Scientist: The target is a bacterial ubiquinol-cytochrome c chaperone domain-containing protein, and the binder is a nanobody, numbered sequentially along its chain.

Target: MSFFARLFGTQSDPREQWRPLWHAIVEQAREPDWYRMCGVADTVEGRFDMITLVLSLVMLRMEEDEALAPHTALVTELFVEDMEGQLREAGIGDPTVGKRIGKLMSSMGGRLGSYRAALADEDRAALAEALKRNVTMAQEDEAHALAERMIRFHRRLERTDADALRRGEIAA

Starting design: EVQLVESGGGVVQPGGSLRLSCVASRITYGLHVIAWYRQTPGNQRDWLATIFLTRLTFYADSVKGRFTVSRDNAKNTVYLQMNSLRPEDTALYYCRDMLRNYWGQGTLVTVSS

Folding the sequences together gives this model.
């Protein structure tokens, strides 16, 4: 950061370069096929679980690139910022927001671990079991369909270069 | 592998202050999302505060206004400044990397008259 950049342009929020990616994650999680064809419940809980699923896959992709891996925390903070706002709009007071955000981060860590392990070998049965634990399903016997679509999206992310990812180019 | 090491615990009078440190023993990726917890004998670990890379922070009600979490990214260190300490703050204090689920060994804080 040069002196002139601080004087005239002000220091930019480092999260802003990742906001296009965050918006793309939210839009991908809204794709109807997750709900209509893969059995995710079309409820507040199911839609939240899809946001965390898509975010998890993007973070796993970022972990594979040493230029991206240090920035996963910035995408996580955009998620937290959005969730904090939604909790406050729902009338949840300051005393409990921090505790809920802490639980959210712990849950994200667990999901990342489970999905990473199952996706390493594209183990569809293990992935389906992880999805039943982590995603609110309207039809649990469709977890294999969800796992198949998740694997296809994972493969697409592997083909997406770092600049395209930063621009939010993650849609099929 | 990142290992977290807490330090700065000790014995202090009620109303006193301590500053705890949480340092990663390896500097591969640095500290990302770090939380502080404390534990008394026979109880679960209680969440106290969380700090993010950009210094966004959250606090439990029990410590809000008395404890401040901060970070020095150049030193790969997160701090917990504890002021107006009470006997009820006596506990083993831990830091945790929330996304990687690593815990430190803990540092003991004793507040006694």
């Amino acid at each position: 950061m040069s002196f002139f950049a601080r004087l005239f342009g002000t220091q930019s929020d480092p999260r802003e370069q990742w906001r296009p990616l965050w918006h793309a994650i939210v839009e991908q999680a809204r794709e109807p096929d997750w709900y209509r064809m893969c059995g995710v419940a079309d409820t507040v809980e199911g839609r939240f679980d899809m946001i965390t699923l898509v975010l998890s896959l993007v973070m796993l992709r970022m972990e594979e690139d040493e230029a991206l891996a240090p920035h996963t925390a910035l995408v996580t903070e955009l998620f937290v910022e959005d969730m904090e706002g939604q909790l406050r709009e729902a009338g949840i007071g300051d005393p409990t927001v921090g505790k809920r955000i802490g639980k959210l981060m712990s849950s994200m860590g667990g999901r990342l671990g489970s999905y990473r392990a199952a996706l390493a070998d594209e183990d569809r049965a293990a992935l389906a079991e992880a999805l039943k634990r982590n995603v609110t399903m309207a039809q649990e016997d469709e977890a294999h369909a969800l796992a198949e679509r998740m694997i296809r999206f994972h493969r697409r992310l592997e083909r997406t270069d770092a600049d395209a990812l930063r621009r939010g180019e993650i849609a099929a | 592998e990142v290992q977290l090491v807490e330090s700065g615990g000790g014995v202090v009078q009620p109303g006193g202050s301590l500053r705890l440190s949480c340092v990663a023993s390896r500097i591969t990726y640095g500290l990302h999302v770090i939380a502080w917890y404390r534990q008394t004998p026979g109880n679960q670990r209680d969440w106290l505060a969380t700090i993010f890379l950009t210094r966004l922070t959250f606090y439990a009600d029990s410590v809000k206004g008395r404890f401040t979490v901060s970070r020095d990214n150049a030193k790969n260190t997160v701090y917990l400044q504890m002021n107006s300490l009470r006997p009820e703050d006596t506990a083993l204090y831990y830091c945790r990397d929330m996304l990687r689920n690593y815990w430190g060994q803990g540092t003991l804080v004793t507040v006694s008259s």

How does the nanobody sit?

Colleague: It lies across a mostly helical surface. In CDR2, binder F52 and F58 cover a patch around target V80 and I101, while L53 and T54 hydrogen-bond to target E77. H32 in CDR1 rests against target P70 and A73. In CDR3, M98 meets target M105 and S106, and R96 hydrogen-bonds to S106. Framework W47 and D61 reach the target's P95 to K99 stretch. Every structure and every effect on binding here is a computational prediction, with nothing measured.

Scientist: What does F58E, in CDR2, do?

Colleague: Predicted affinity decreases sharply. The phenylalanine lies against target V80, E84, G98 and I101, whereas the glutamate design cannot be placed reliably. Losing the ring and bringing a negative charge near E84 probably both hurt. The starting design remains the baseline.

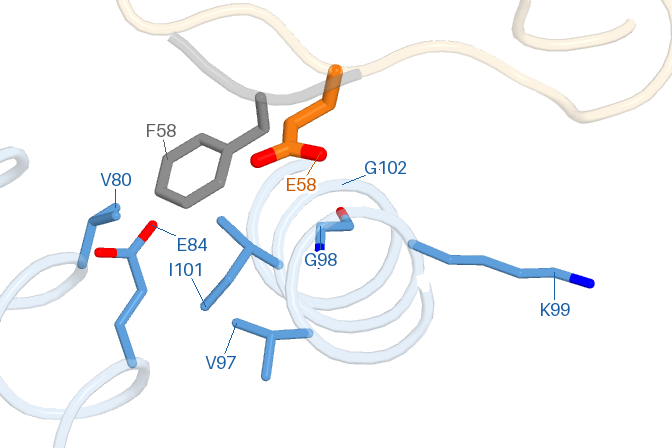
F58E near target V80, E84, G98 and I101, with the old side chain gray, the new one orange and target residues blue. Throughout, dashed lines are the polar contacts of just the one model drawn; the text follows the consensus of the predictions, so the two can differ.

Scientist: And L56I, in the same loop?

Colleague: Predicted affinity is essentially unchanged, so leucine stays. It only grazes target E77 and V80, and isoleucine just brushes R15 and E77. A conservative swap at the rim seems to have little to gain or lose.

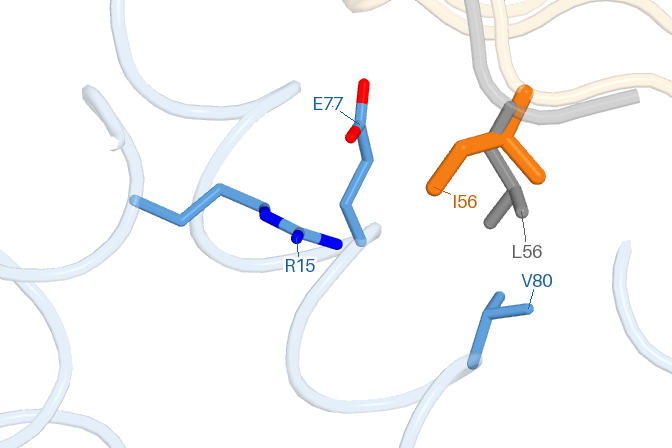
L56I beside target R15, E77 and V80.

Scientist: What about H32G in CDR1?

Colleague: Predicted affinity increases, making this the new baseline. Histidine leans on target P70 and A73, and glycine hardly reaches A73. However, binder Y29 now meets target A69, V33 meets M105, and L99 meets L112. Removing the side chain may let the surrounding loops settle closer.

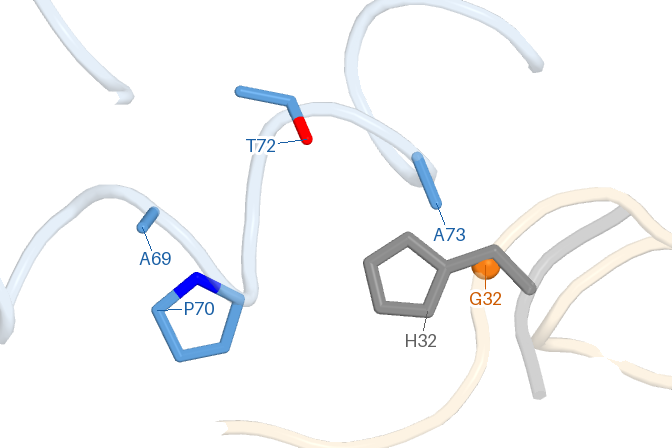
H32G with target A69, P70, T72 and A73.

Scientist: How does L53D fare in CDR2?

Colleague: It decreases predicted affinity and is dropped. Aspartate keeps the backbone hydrogen bond to target E77 but gives up leucine's contacts with A73 and L74. Binder Y29 picks up target E66, while F52 loses I101 and L99 loses L112. A short, charged side chain likely suits this nonpolar spot poorly, especially with acidic E77 close by.

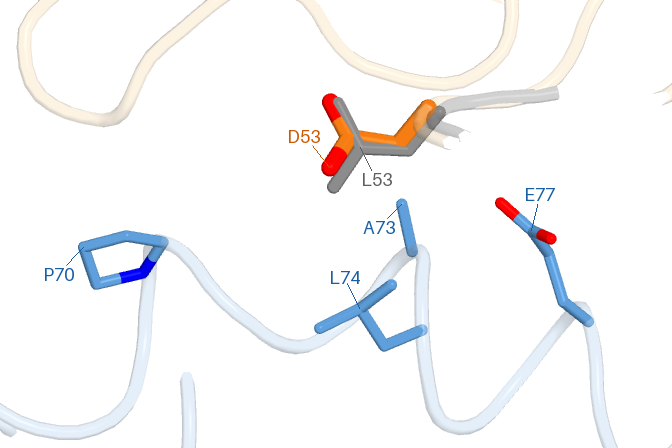
L53D among target P70, A73, L74 and E77.

Scientist: Suppose CDR2 takes F58Y.

Colleague: Then predicted affinity increases, and the baseline becomes H32G/F58Y. Tyrosine keeps the ring against target V80, E84, G98 and I101, loses V97, and adds a hydrogen bond to E84. Binder L99 also trades target L112 for M105. The likely benefit is a hydroxyl that pairs with the acid while the ring still covers the nonpolar patch.

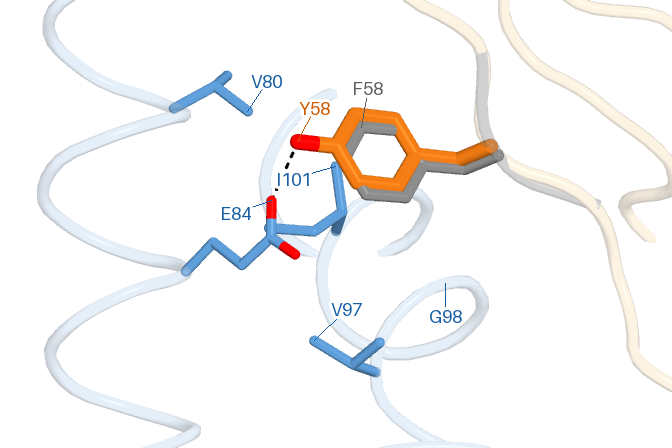
F58Y with target V80, E84, V97, G98 and I101.

Scientist: What happens with L99T in CDR3?

Colleague: There is a large decrease in predicted affinity, so we keep leucine. It nestles among target M59, T76 and M105, whereas threonine reaches only M59 and T72. Binder N101 gains a hydrogen bond to the backbone of target G109, but that apparently cannot make up for a smaller, more polar residue in this hydrophobic site.

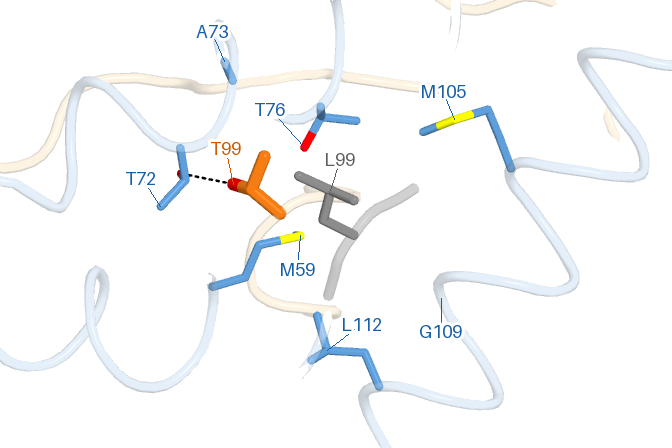
L99T near target M59, T72, T76 and M105.

Scientist: Does V33I in CDR1 make a difference?

Colleague: Predicted affinity holds about level, and the baseline stands. Valine contacts target M105, and isoleucine adds A73 and T76, but binder L99 loses its own contact with M105. The extra carbon may simply redistribute the packing between neighbours.

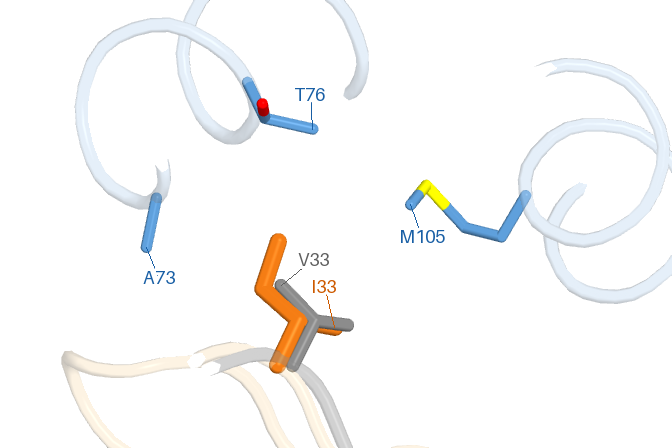
V33I facing target A73, T76 and M105.

Scientist: And F52R in CDR2?

Colleague: Predicted affinity decreases, so phenylalanine is retained. The ring touches target E77, V80 and M105. Arginine keeps the first two and forms salt bridges with E77 and E84, but it loses M105 and comes close to the like charge of target R15.

The pose also shifts. Binder L53 gains packing against E77, and M98 gains contact with G102 and a backbone hydrogen bond to S106. Meanwhile, L53 and T54 lose their backbone hydrogen bonds to E77, and Y29 leaves A69. The salt bridges seem not to repay the disturbed fit.

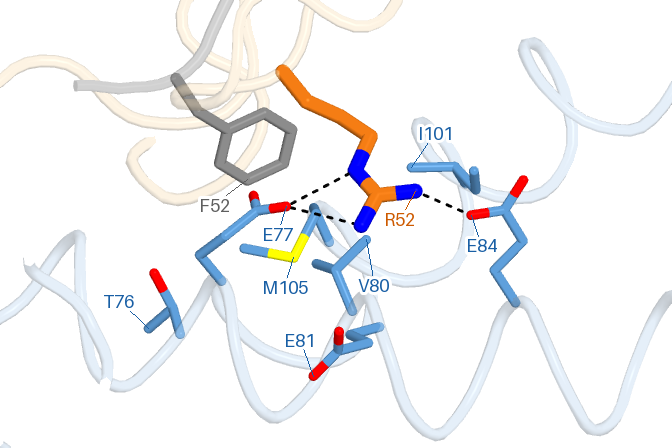
F52R with target E77, V80, E84 and M105.

Scientist: What does L99Y give in CDR3?

Colleague: A steep decrease in predicted affinity, and it is not carried forward. Leucine's contacts with target M59, T76 and M105 give way to a complex too uncertain to interpret. Since threonine also fares badly, I infer that this site favors a medium-sized aliphatic side chain, and tyrosine may be too bulky or rigid.

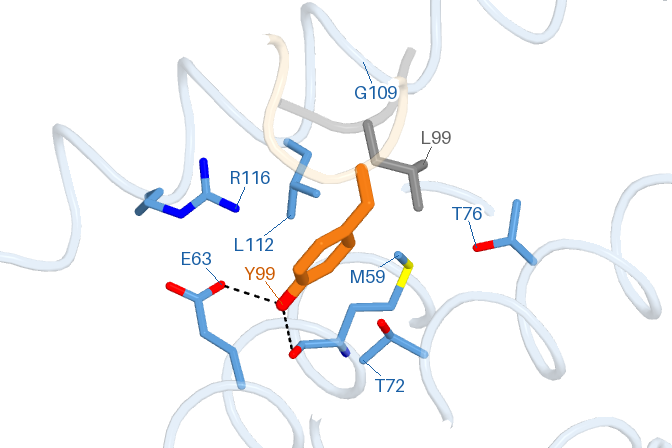
L99Y near target M59, T72, T76 and L112.

Scientist: How about Y58V in CDR2?

Colleague: Predicted affinity decreases heavily, so tyrosine stays. Valine retains only target I101, losing V80, G98 and E84, hydrogen bond included. Binder L99 also moves from target M105 to A73. Alongside the glutamate result, this suggests that position 58 needs the breadth of an aromatic ring, and that being hydrophobic is not enough.

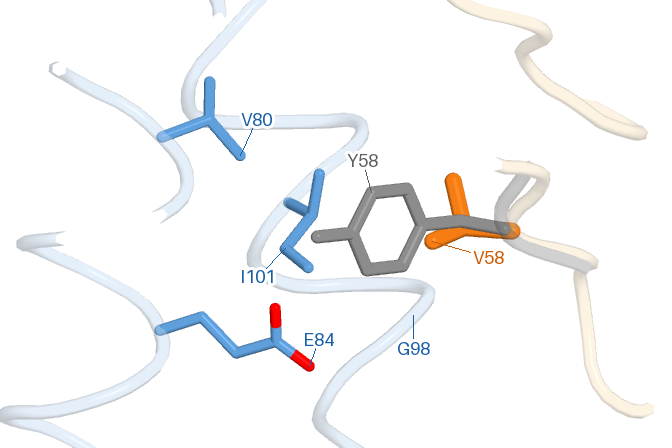
Y58V with target V80, E84, G98 and I101.

Scientist: And if CDR1 takes V33R?

Colleague: That decreases predicted affinity by a wide margin, leaving the baseline as it is. Valine sits against target M105, but with arginine no dependable binding arrangement emerges. A spot that accepts valine or isoleucine plausibly has trouble accommodating a long, charged side chain.

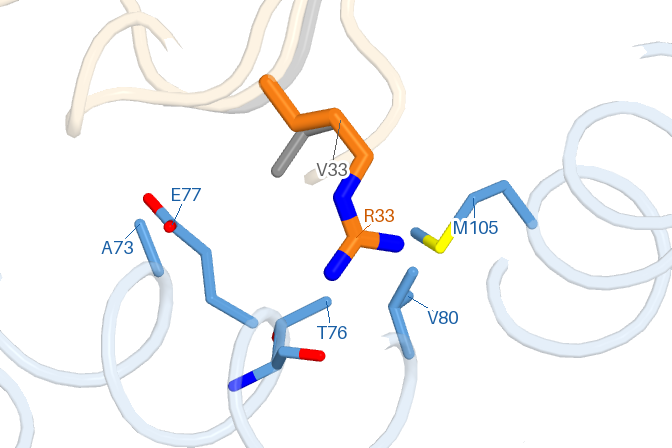
V33R laid onto the earlier design's pose, with target A73, T76, E77, V80 and M105.

Scientist: What is the result of M98E in CDR3?

Colleague: An increase in predicted affinity, so the baseline is now H32G/F58Y/M98E. Methionine contacts target M105 and S106. Glutamate keeps M105, lets go of S106, and forms a backbone-to-backbone hydrogen bond with G109. Binder R96 switches its hydrogen bond to the backbone of target S106, N101 gains contact with G109, and V33 gains A73, while L99 loses M105.

No salt bridge appears for the glutamate, so the contacts don't show a role for its charge. The gain may come from the way CDR3 reseats along the helix.

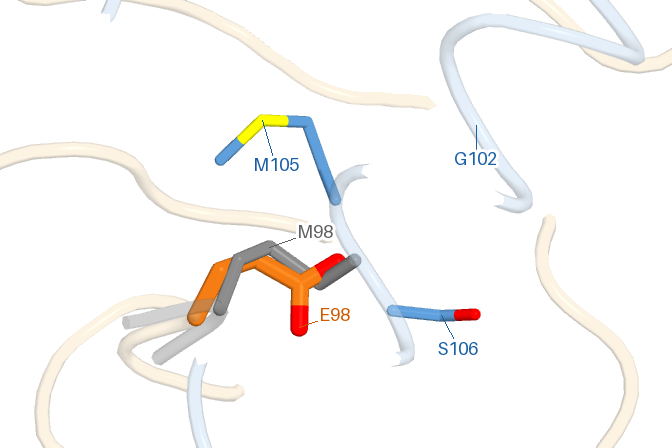
M98E beside target G102, M105 and S106.

Scientist: What about L53Q in CDR2?

Colleague: Predicted affinity stays about the same, and the mutation is not adopted. Glutamine keeps leucine's contact with target L74 but loses A73, as does binder V33. Unlike aspartate, it is neutral and still reaches L74, which may be why it is tolerated.

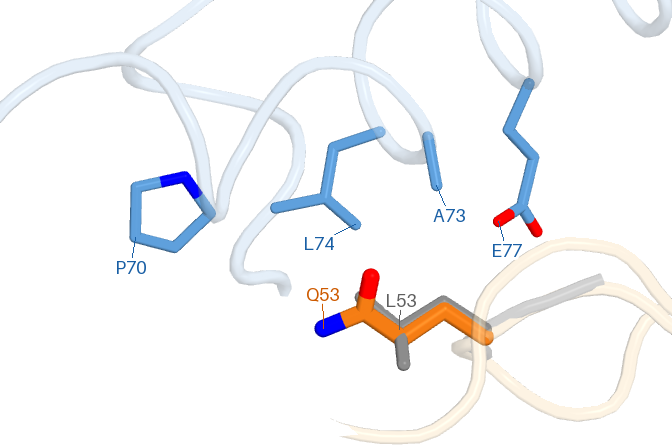
L53Q with target P70, A73, L74 and E77.

Scientist: And L53M at that position?

Colleague: No appreciable change in predicted affinity, so the baseline holds. Methionine touches target A73 and L74 just as leucine does, and binder L99 regains M105. The position appears to accept several uncharged side chains of sufficient length.

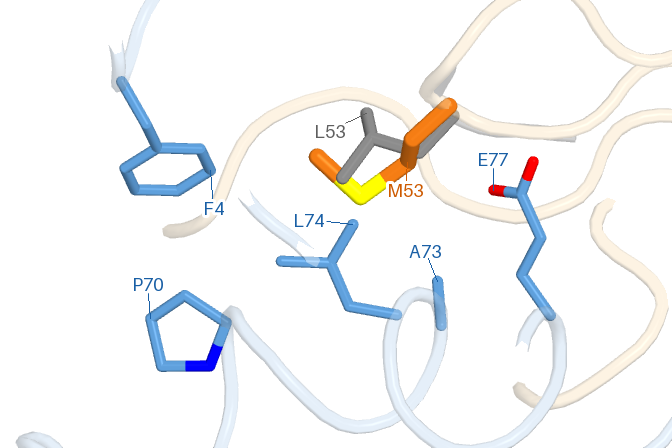
L53M near target F4, A73, L74 and E77.

Scientist: How does F52Q in CDR2 come out?

Colleague: Predicted affinity decreases drastically, and phenylalanine stays. Its ring spans target E77, V80 and M105, whereas the glutamine design has no trustworthy placement. With arginine also doing worse, a large nonpolar face is probably what this position needs.

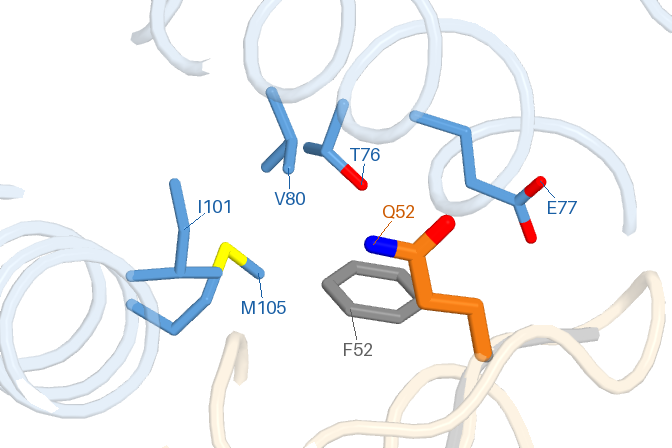
F52Q among target E77, V80, I101 and M105.

Scientist: Which design is best overall?

Colleague: H32G/F58Y/M98E, which has a confidently modelled interface and a large increase in predicted affinity over the start.

Final design: EVQLVESGGGVVQPGGSLRLSCVASRITYGLGVIAWYRQTPGNQRDWLATIFLTRLTYYADSVKGRFTVSRDNAKNTVYLQMNSLRPEDTALYYCRDELRNYWGQGTLVTVSS

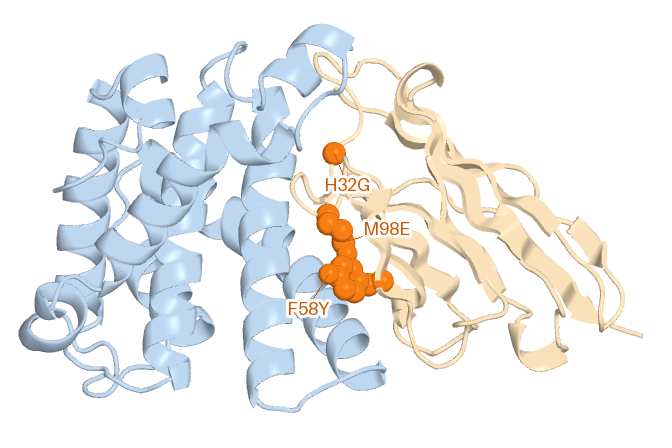
The whole final complex, with the target pale blue, the binder pale orange and side chains that differ from the start as orange spheres.

Scientist: So what does this target want from a binder?

Colleague: The predictions favor a hydrophobic core with hydrogen bonds around it. They prefer aromatic rings at binder positions 52 and 58: phenylalanine over target V80 and M105, and tyrosine over V80 and I101, bonding to E84. Leucine suits position 99, where it finally meets target M59, A73, T76 and L112. Valine or isoleucine fits at 33, and an uncharged side chain reaching target L74 fits at 53. Glycine is favored over histidine at 32, and glutamate over methionine at 98, both perhaps through how the loops settle.

Around that core, binder T54 hydrogen-bonds to target E77, R96 to S106 and R100 to T72, and K64 forms a salt bridge with D94, though none of these positions is varied here.

The predictions argue against replacing the rings at 52 or 58 with charged, polar or small non-aromatic residues, even where salt bridges form. They also disfavor arginine at 33, aspartate at 53, and a much smaller or bulkier polar residue at 99.